Biochemist: The target is bacterial dihydrofolate reductase: MPKPATNRPLLSLICAMDSNRLIGKNNALPWHLPADLAFFKRTTMGKPVIMGRKTFESIGKPLPGRPNIIVTRNSTLKFPGCDTVDSIDQAMALVQDSDEAMLIGGASLYQQSIDRADHIYLTLIHHSFHGDTWFPEIRLDQWNQLTREDFQADSNNPYSYSLIKYTRENKTILV

The starting nanobody, numbered sequentially along its chain, is: DVQLQASGGGSVQAGGSLRLSCVASQNILNFLLMGWYRQVPGSQRERVALIFKDNIKYAGSVEGRFTISRDNAKNSIYLQMNNLKPEDSAVYYCRAYNRGNYWGQGTQVTVSS

Computed backbone of the complex, before any changes:
């Protein structure tokens, strides 16, 4: 049966950021943190991933095991193994049958989407780096911290970090 | 409200062709996405073909045999179905999206061997 007209996939943001909300430098991550890569892979696997063109070019190839959706206003650009759309709304319409879509960057898409997102999956790296792109402010009056796990640096991960899941703070109005 | 009227289904022998039409009650340039889905009783609906801006996406099972198109002047999309197979038998539904989904009533396609 076709779905009712009002249901949509959940929209989740996933991001790693430093203690000042930095997410990048010159279209690359300024850190090496294998635990973050592992968290990203297991959290996004099997789900549509939505990204901007610069983020796709930084990754260099479609992410395996996940539908890849690239947001760009230049509809003549084609990326083998990916779908191209002109907006986040069009991406969400394209993936209508999925339970959850994962927006993986970059900064412009995070900024456009944070007010409509249902979840944020955050790797918070307890260090300060230099760079040129930031994650938008996570306003704690709008977001509830559902889970948090804290980890110390180890031989493979040179910084301490936290894995945090935020859910949208629901406003309940009772009469 | 948006109304979508799907038509053009019917019975055809394997190898045959059908053309489905979906007429919208408003300007189809207002939609971010339109397309065709199909459903066999007892199964999940499956995406067949989508058109969005200048892009078209087909299910792998129909690529090369089906062609989606649109006519903006008639507020319509079409699905030309060639080289039909018994596994294409289903109810076909038209979809349009803008801030929400709109679905047509469906039209039955039956392909006999």
């Amino acid at each position: 049966m076709p779905k009712p007209a009002t249901n949509r996939p959940l929209l989740s943001l996933i991001c790693a950021m430093d203690s000042n909300r930095l997410i990048g430098k010159n279209n690359a991550l300024p850190w090496h943190l294998p635990a973050d890569l592992a968290f990203f892979k297991r959290t996004t696997m099997g789900k549509p991933v939505i990204m901007g063109r610069k983020t796709f070019e930084s990754i260099g190839k479609p992410l395996p095991g996940r539908p890849n959706i690239i947001v760009t206003r230049n509809s003549t650009l084609k990326f083998p193994g990916c779908d191209t759309v002109d907006s986040i709304d069009q991406a969400m319409a394209l993936v209508q049958d999925s339970d959850e879509a994962m927006l993986i960057g970059g900064a412009s898409l995070y900024q456009q989407s944070i007010d409509r997102a249902d979840h944020i999956y955050l790797t918070l790296i307890h260090h300060s780096f230099h760079g040129d792109t930031w994650f938008p402010e996570i306003r704690l009056d709008q977001w509830n911290q559902l889970t948090r796990e804290d980890f110390q640096a180890d031989s493979n991960n040179p910084y301490s970090y936290s894995l945090i899941k935020y859910t949208r703070e629901n406003k309940t109005i009772l009469v | 409200d948006v109304q979508l009227q799907a038509s053009g289904g019917g019975s055809v022998q394997a190898g045959g062709s059908l053309r489905l039409s979906c007429v919208a009650s408003q300007n189809i340039l207002n939609f971010l996405l339109m397309g065709w889905y199909r459903q066999v009783p007892g199964s999940q609906r499956e995406r067949v073909a989508l058109i969005f801006k200048d892009n078209i996406k087909y299910a792998g099972s129909v690529e090369g045999r089906f062609t989606i198109s649109r006519d903006n002047a008639k507020n319509s999309i079409y699905l030309q179905m060639n080289n039909l197979k018994p596994e294409d038998s289903a109810v076909y539904y038209c979809r349009a999206y803008n801030r929400g989904n709109y679905w047509g009533q469906g039209t039955q396609v039956t392909v006999s061997s």

Structural biologist: Every structure and binding outcome here is computed rather than measured.

Biochemist: What do D54->E and N55->T do in the nanobody's CDR2?

Structural biologist: Predicted affinity increases, making this mutant the template for further swaps. D54 hydrogen-bonds to target S75, and N55 to target K78 and the T84 backbone, yet neither replacement holds a steady contact. The pose shifts: binder K53 now reaches the T84 backbone, and binder L32 moves from resting on target D89 to Q90. The new placement may explain the gain, but neither swap can be credited alone.

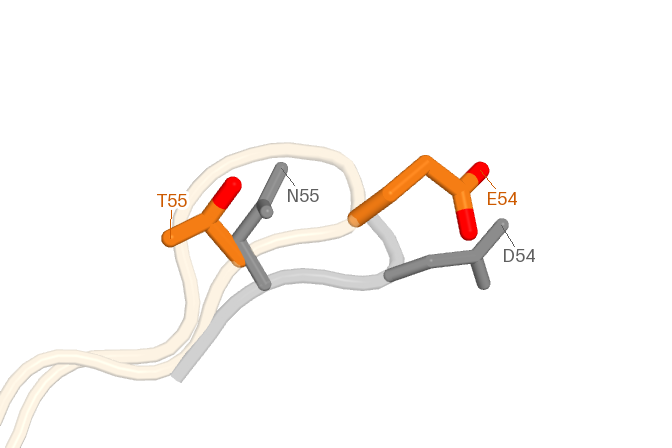
D54->E and N55->T, with the old binder overlaid on the new pose, old side chains gray, new ones orange and target residues blue, though none is near enough to appear here. Each close-up shows one of several predicted models, with close polar atoms joined by dashes; the discussion ignores those that don't recur across predictions.

Biochemist: And L33->I, in CDR1?

Structural biologist: This is predicted to bind more tightly and becomes the template. Leucine touches only target A93, whereas isoleucine also reaches L94. Branching nearer the backbone seems to suit this nonpolar helical patch, even though binder R47 loses its hydrogen bond to the L94 backbone.

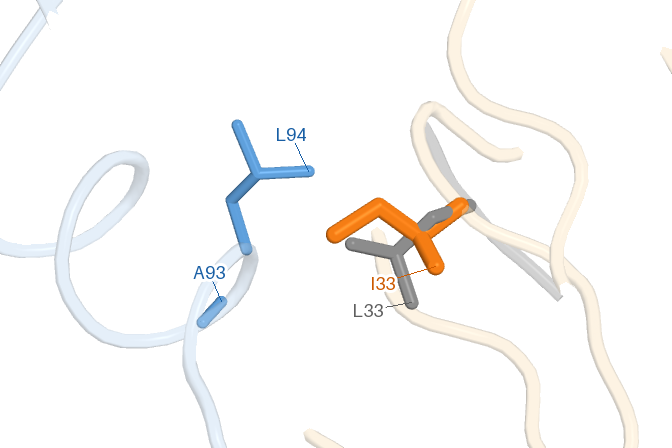
L33->I beside target A93 and L94.

Biochemist: What about I33->L with Y97->F in CDR3?

Structural biologist: Predicted affinity decreases sharply, so the template stays. Leucine again misses target L94. Phenylalanine, lacking tyrosine's hydroxyl, keeps target A93 but loses Q90, and binder N101 no longer hydrogen-bonds to target Q96. Leucine was already the weaker option at 33, but the size of the drop suggests F97 costs something too.

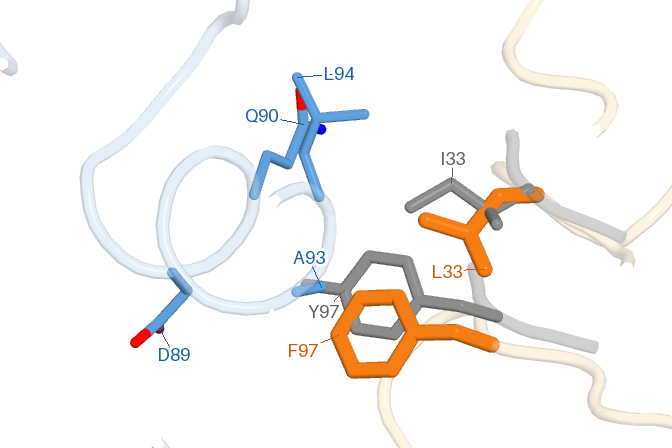
I33->L and Y97->F near target D89, Q90, A93 and L94.

Biochemist: How do K53->Y and K57->M fare in CDR2?

Structural biologist: The mutant is predicted to bind far more weakly, with no reliable placement. In the template, K53 hydrogen-bonds to the backbone of target S75 and T84, while K57 forms a salt bridge with target D83. Both swaps remove a positive charge, which plausibly matters beside backbone carbonyls and an aspartate.

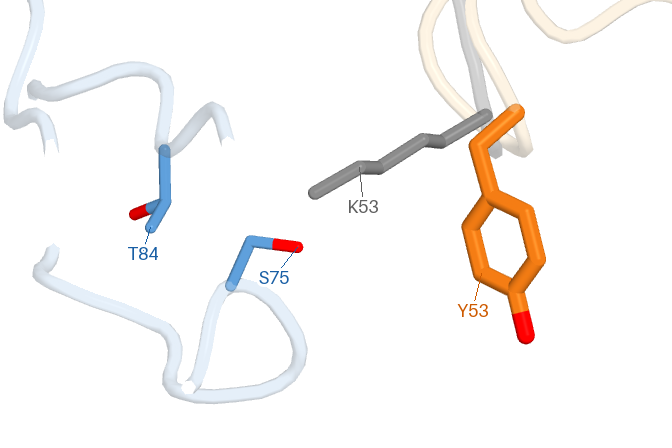
K53->Y overlaid on the template's pose, near target S75 and T84.

Biochemist: What happens with L32->F in CDR1?

Structural biologist: Predicted affinity falls steeply. Leucine lies against target Q90, and with phenylalanine the binding position becomes uncertain. A larger, rigid ring may fit poorly against that helix.

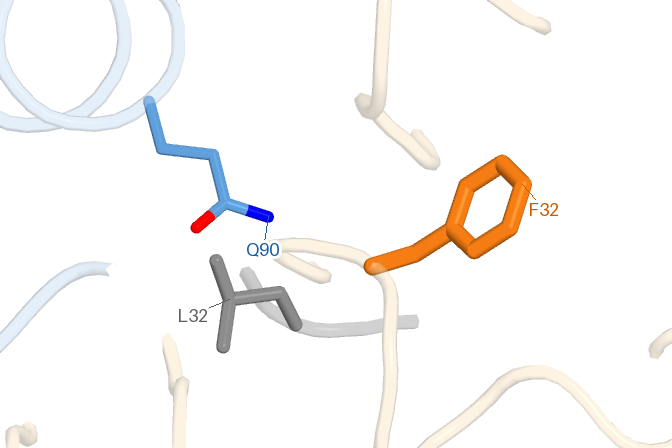
L32->F beside target Q90.

Biochemist: Suppose I33->L comes with K57->S?

Structural biologist: Binding is predicted to be much weaker, and no dependable pose emerges. The template's I33 covers target A93 and L94, and its K57 pairs with target D83. Serine is short and uncharged, so it cannot make that salt bridge, probably compounding the cost of leucine.

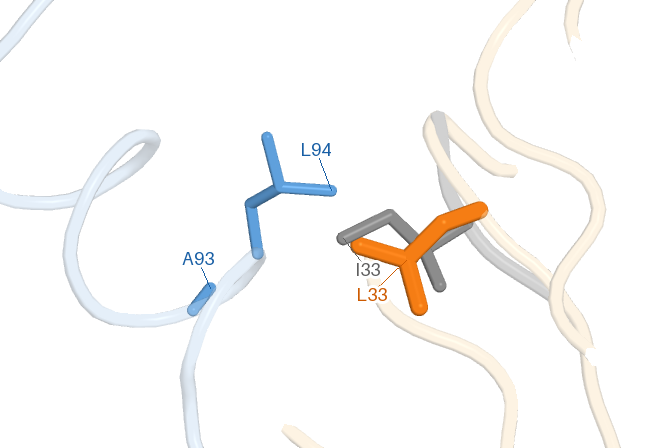
I33->L near target A93 and L94.

Biochemist: And F52->W in CDR2 with Y97->R?

Structural biologist: There is a large decrease in predicted affinity, and the docking is unresolved. Binder F52 nestles against target D83, V85 and L94, and Y97 against target Q90 and A93. Tryptophan may be too bulky, or arginine a poor substitute for a ring lying on a helix.

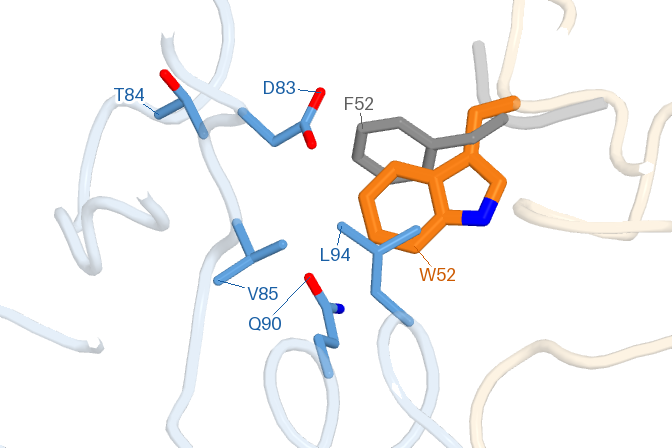
F52->W overlaid on the template's pose, among target D83, T84, V85, Q90 and L94.

Biochemist: What do M34->V in CDR1 and G100->R in CDR3 give?

Structural biologist: Predicted affinity increases, and both swaps enter the template. Neither position touches the target consistently, before or after. Binder R47 gains a backbone hydrogen bond with target D97, so the effect may be indirect, but the contacts don't reveal which swap matters or why.

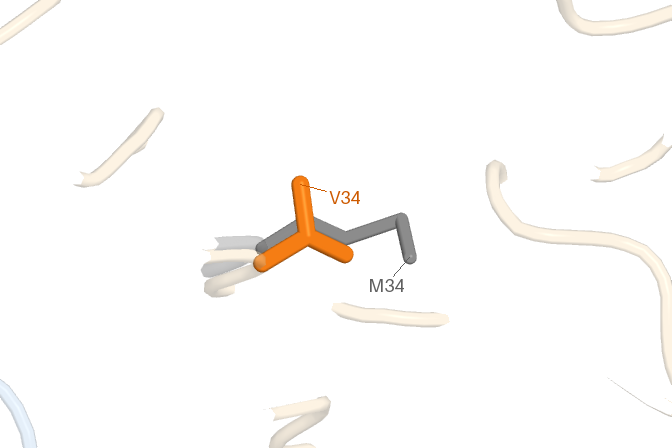
M34->V, with no target residue near enough to appear.

Biochemist: How about L50->F in CDR2?

Structural biologist: This mutant is predicted to bind much more weakly. Phenylalanine meets target L94, just as leucine does. Binder R47, however, exchanges its backbone hydrogen bond with target D97 for a salt bridge to that residue and a hydrogen bond to the L94 backbone. Those additions apparently cannot make up for a poorer fit.

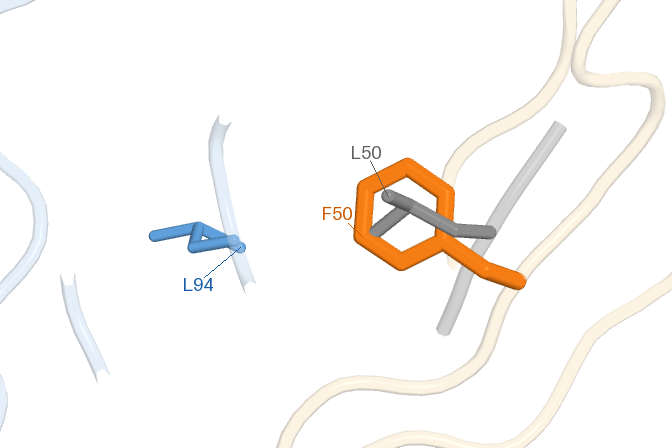
L50->F beside target L94.

Biochemist: What comes of K57->W with Y97->E?

Structural biologist: Predicted affinity drops greatly, leaving no trustworthy pose. Tryptophan cannot replace the charge pairing of binder K57 with target D83. Glutamate trades the ring resting on target A93 for a negative charge near target D89. Either could be responsible.

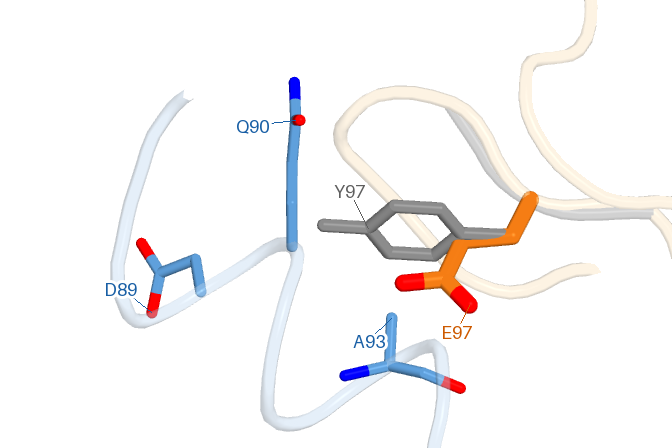
Y97->E overlaid on the template's pose, near target D89, Q90 and A93.

Biochemist: And I33->T together with Y97->D?

Structural biologist: Much weaker binding is predicted, without a settled orientation. The template's I33 and Y97 both touch target A93, and I33 also covers L94. Threonine keeps the branching but is smaller and polar, while aspartate is charged, so the pair probably leaves that hydrophobic patch poorly covered.

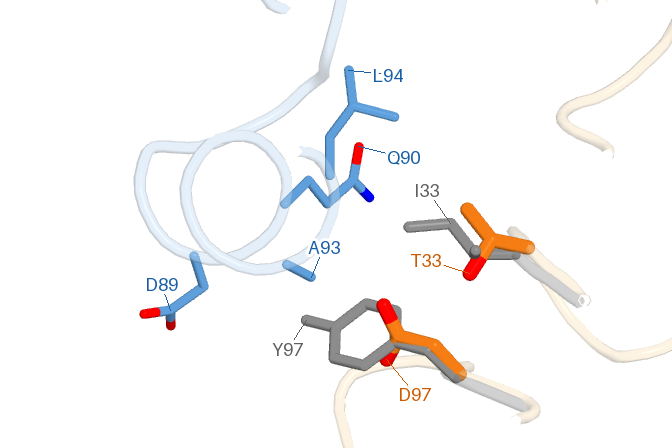
I33->T and Y97->D overlaid on the template's pose, near target D89, Q90, A93 and L94.

Biochemist: What does L50->M do?

Structural biologist: Predicted affinity decreases, though less than with phenylalanine. Methionine still touches target L94, but again the backbone hydrogen bond between binder R47 and target D97 disappears. Since both replacements are hydrophobic, leucine's compact shape is probably what counts.

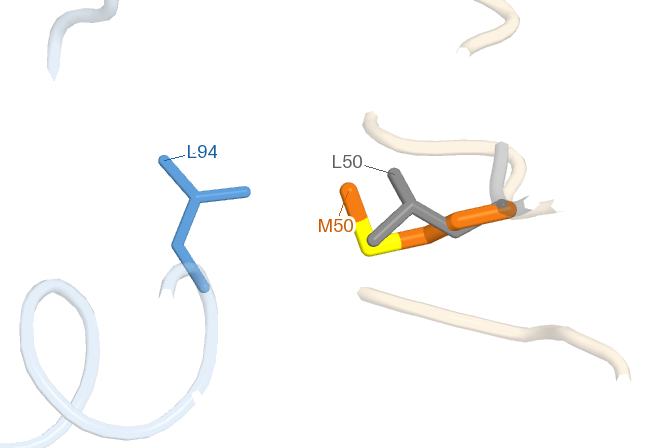
L50->M beside target L94.

Biochemist: How does CDR3 take Y97->L and N101->H?

Structural biologist: The mutant is predicted to bind far more weakly, and its placement is uncertain. Leucine stays nonpolar but lacks the broad face that Y97 offers target A93. Histidine may not reproduce the geometry of N101's hydrogen bond to target Q96. Their effects can't be separated.

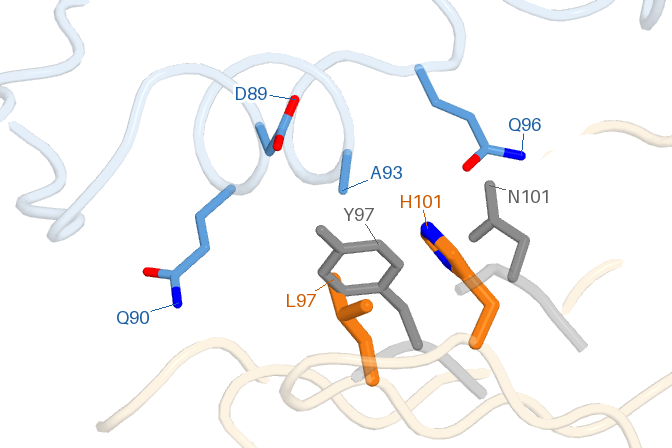
Y97->L and N101->H near target D89, Q90, A93 and Q96.

Biochemist: What about L32->W with F52->W?

Structural biologist: Predicted affinity decreases greatly, with no convincing arrangement of the complex. In the template, L32 rests on target Q90, and F52 on target V85 and L94. Crowding is a plausible cause, consistent with the earlier mutants that enlarged either position.

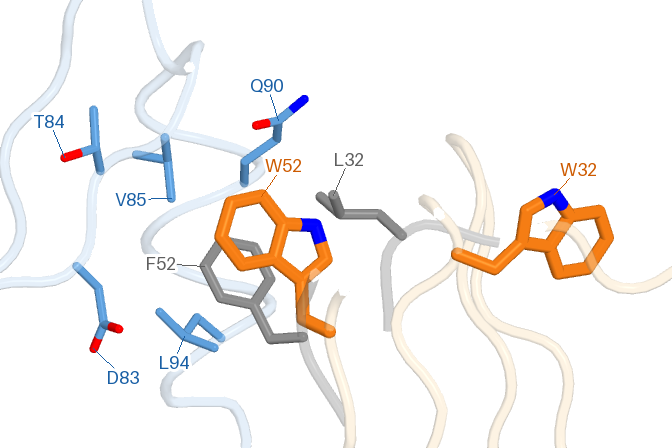
L32->W and F52->W overlaid on the template's pose, near target D83, T84, V85, Q90 and L94.

Biochemist: And R95->L plus N101->L in CDR3?

Structural biologist: This pair is predicted to bind much more weakly and yields no credible pose. Binder R95 hydrogen-bonds to the backbone of target A93 and to Q96, which it also lies against. N101 hydrogen-bonds to Q96 too. Leucine side chains can form none of these bonds, which likely explains the loss.

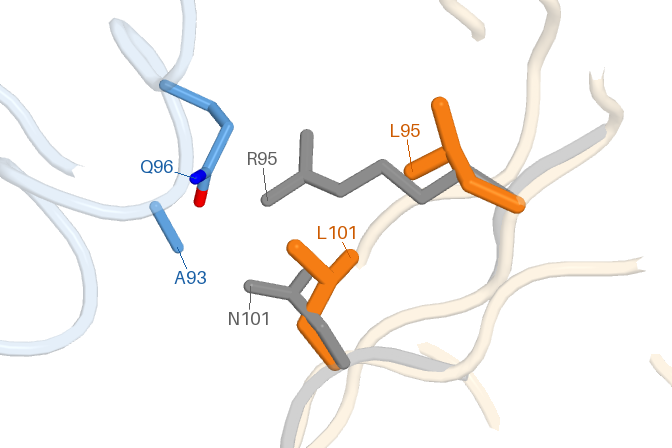
R95->L and N101->L overlaid on the template's pose, near target A93 and Q96.

Biochemist: What happens with I33->W?

Structural biologist: Predicted affinity falls a long way, and the nanobody has no well-defined position. Tryptophan is probably too large for the space isoleucine fills against target A93 and L94. Since leucine also fares worse, shape appears to matter as well as hydrophobicity.

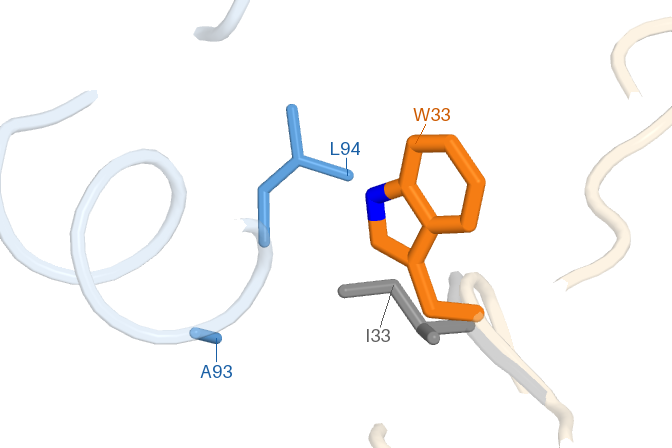
I33->W overlaid on the template's pose, near target A93 and L94.

Biochemist: Which design comes out best overall?

Structural biologist: The template carrying L33->I, M34->V, D54->E, N55->T and G100->R. It is predicted to bind far more tightly than the starting nanobody, although the modelled interface is only moderately certain. Its sequence is: DVQLQASGGGSVQAGGSLRLSCVASQNILNFLIVGWYRQVPGSQRERVALIFKETIKYAGSVEGRFTISRDNAKNSIYLQMNNLKPEDSAVYYCRAYNRRNYWGQGTQVTVSS

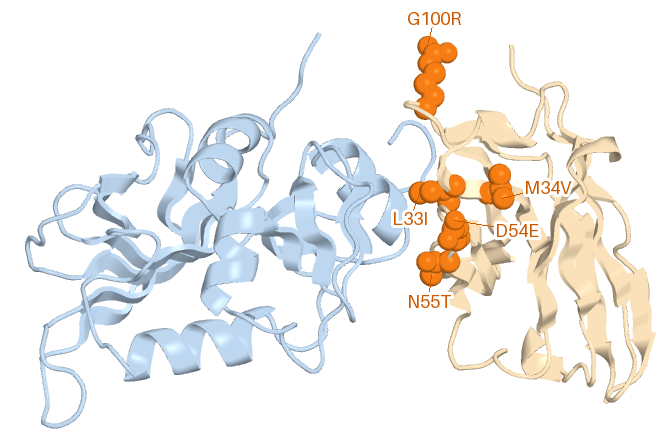
The whole final complex, with the target pale blue, the binder pale orange and side chains that differ from the start as orange spheres.

Biochemist: So what does this target want from a binder?

Structural biologist: The predictions favor closely fitted side chains over the target's Q90, A93 and L94 helix and nearby V85. On the binder, that means leucine at 32 and 50, isoleucine at 33, phenylalanine at 52 and tyrosine at 97.

Around that core they favor polar partners: binder K57 for target D83, K53 for the S75 and T84 backbone, and R95 and N101 for Q96. In the final model, binder E54 also forms a salt bridge with target K78, while framework Q39, R45 and W103 meet target A5 and T6, and R47 bonds to target D97.

They disfavor bulkier rings at binder positions 32, 33, 50 and 52, replacing Y97, and removing the CDR2 lysines or the CDR3 hydrogen bonds. The preferences at 52, 53, 57, 95, 97 and 101 are less certain, because those positions change only in paired swaps.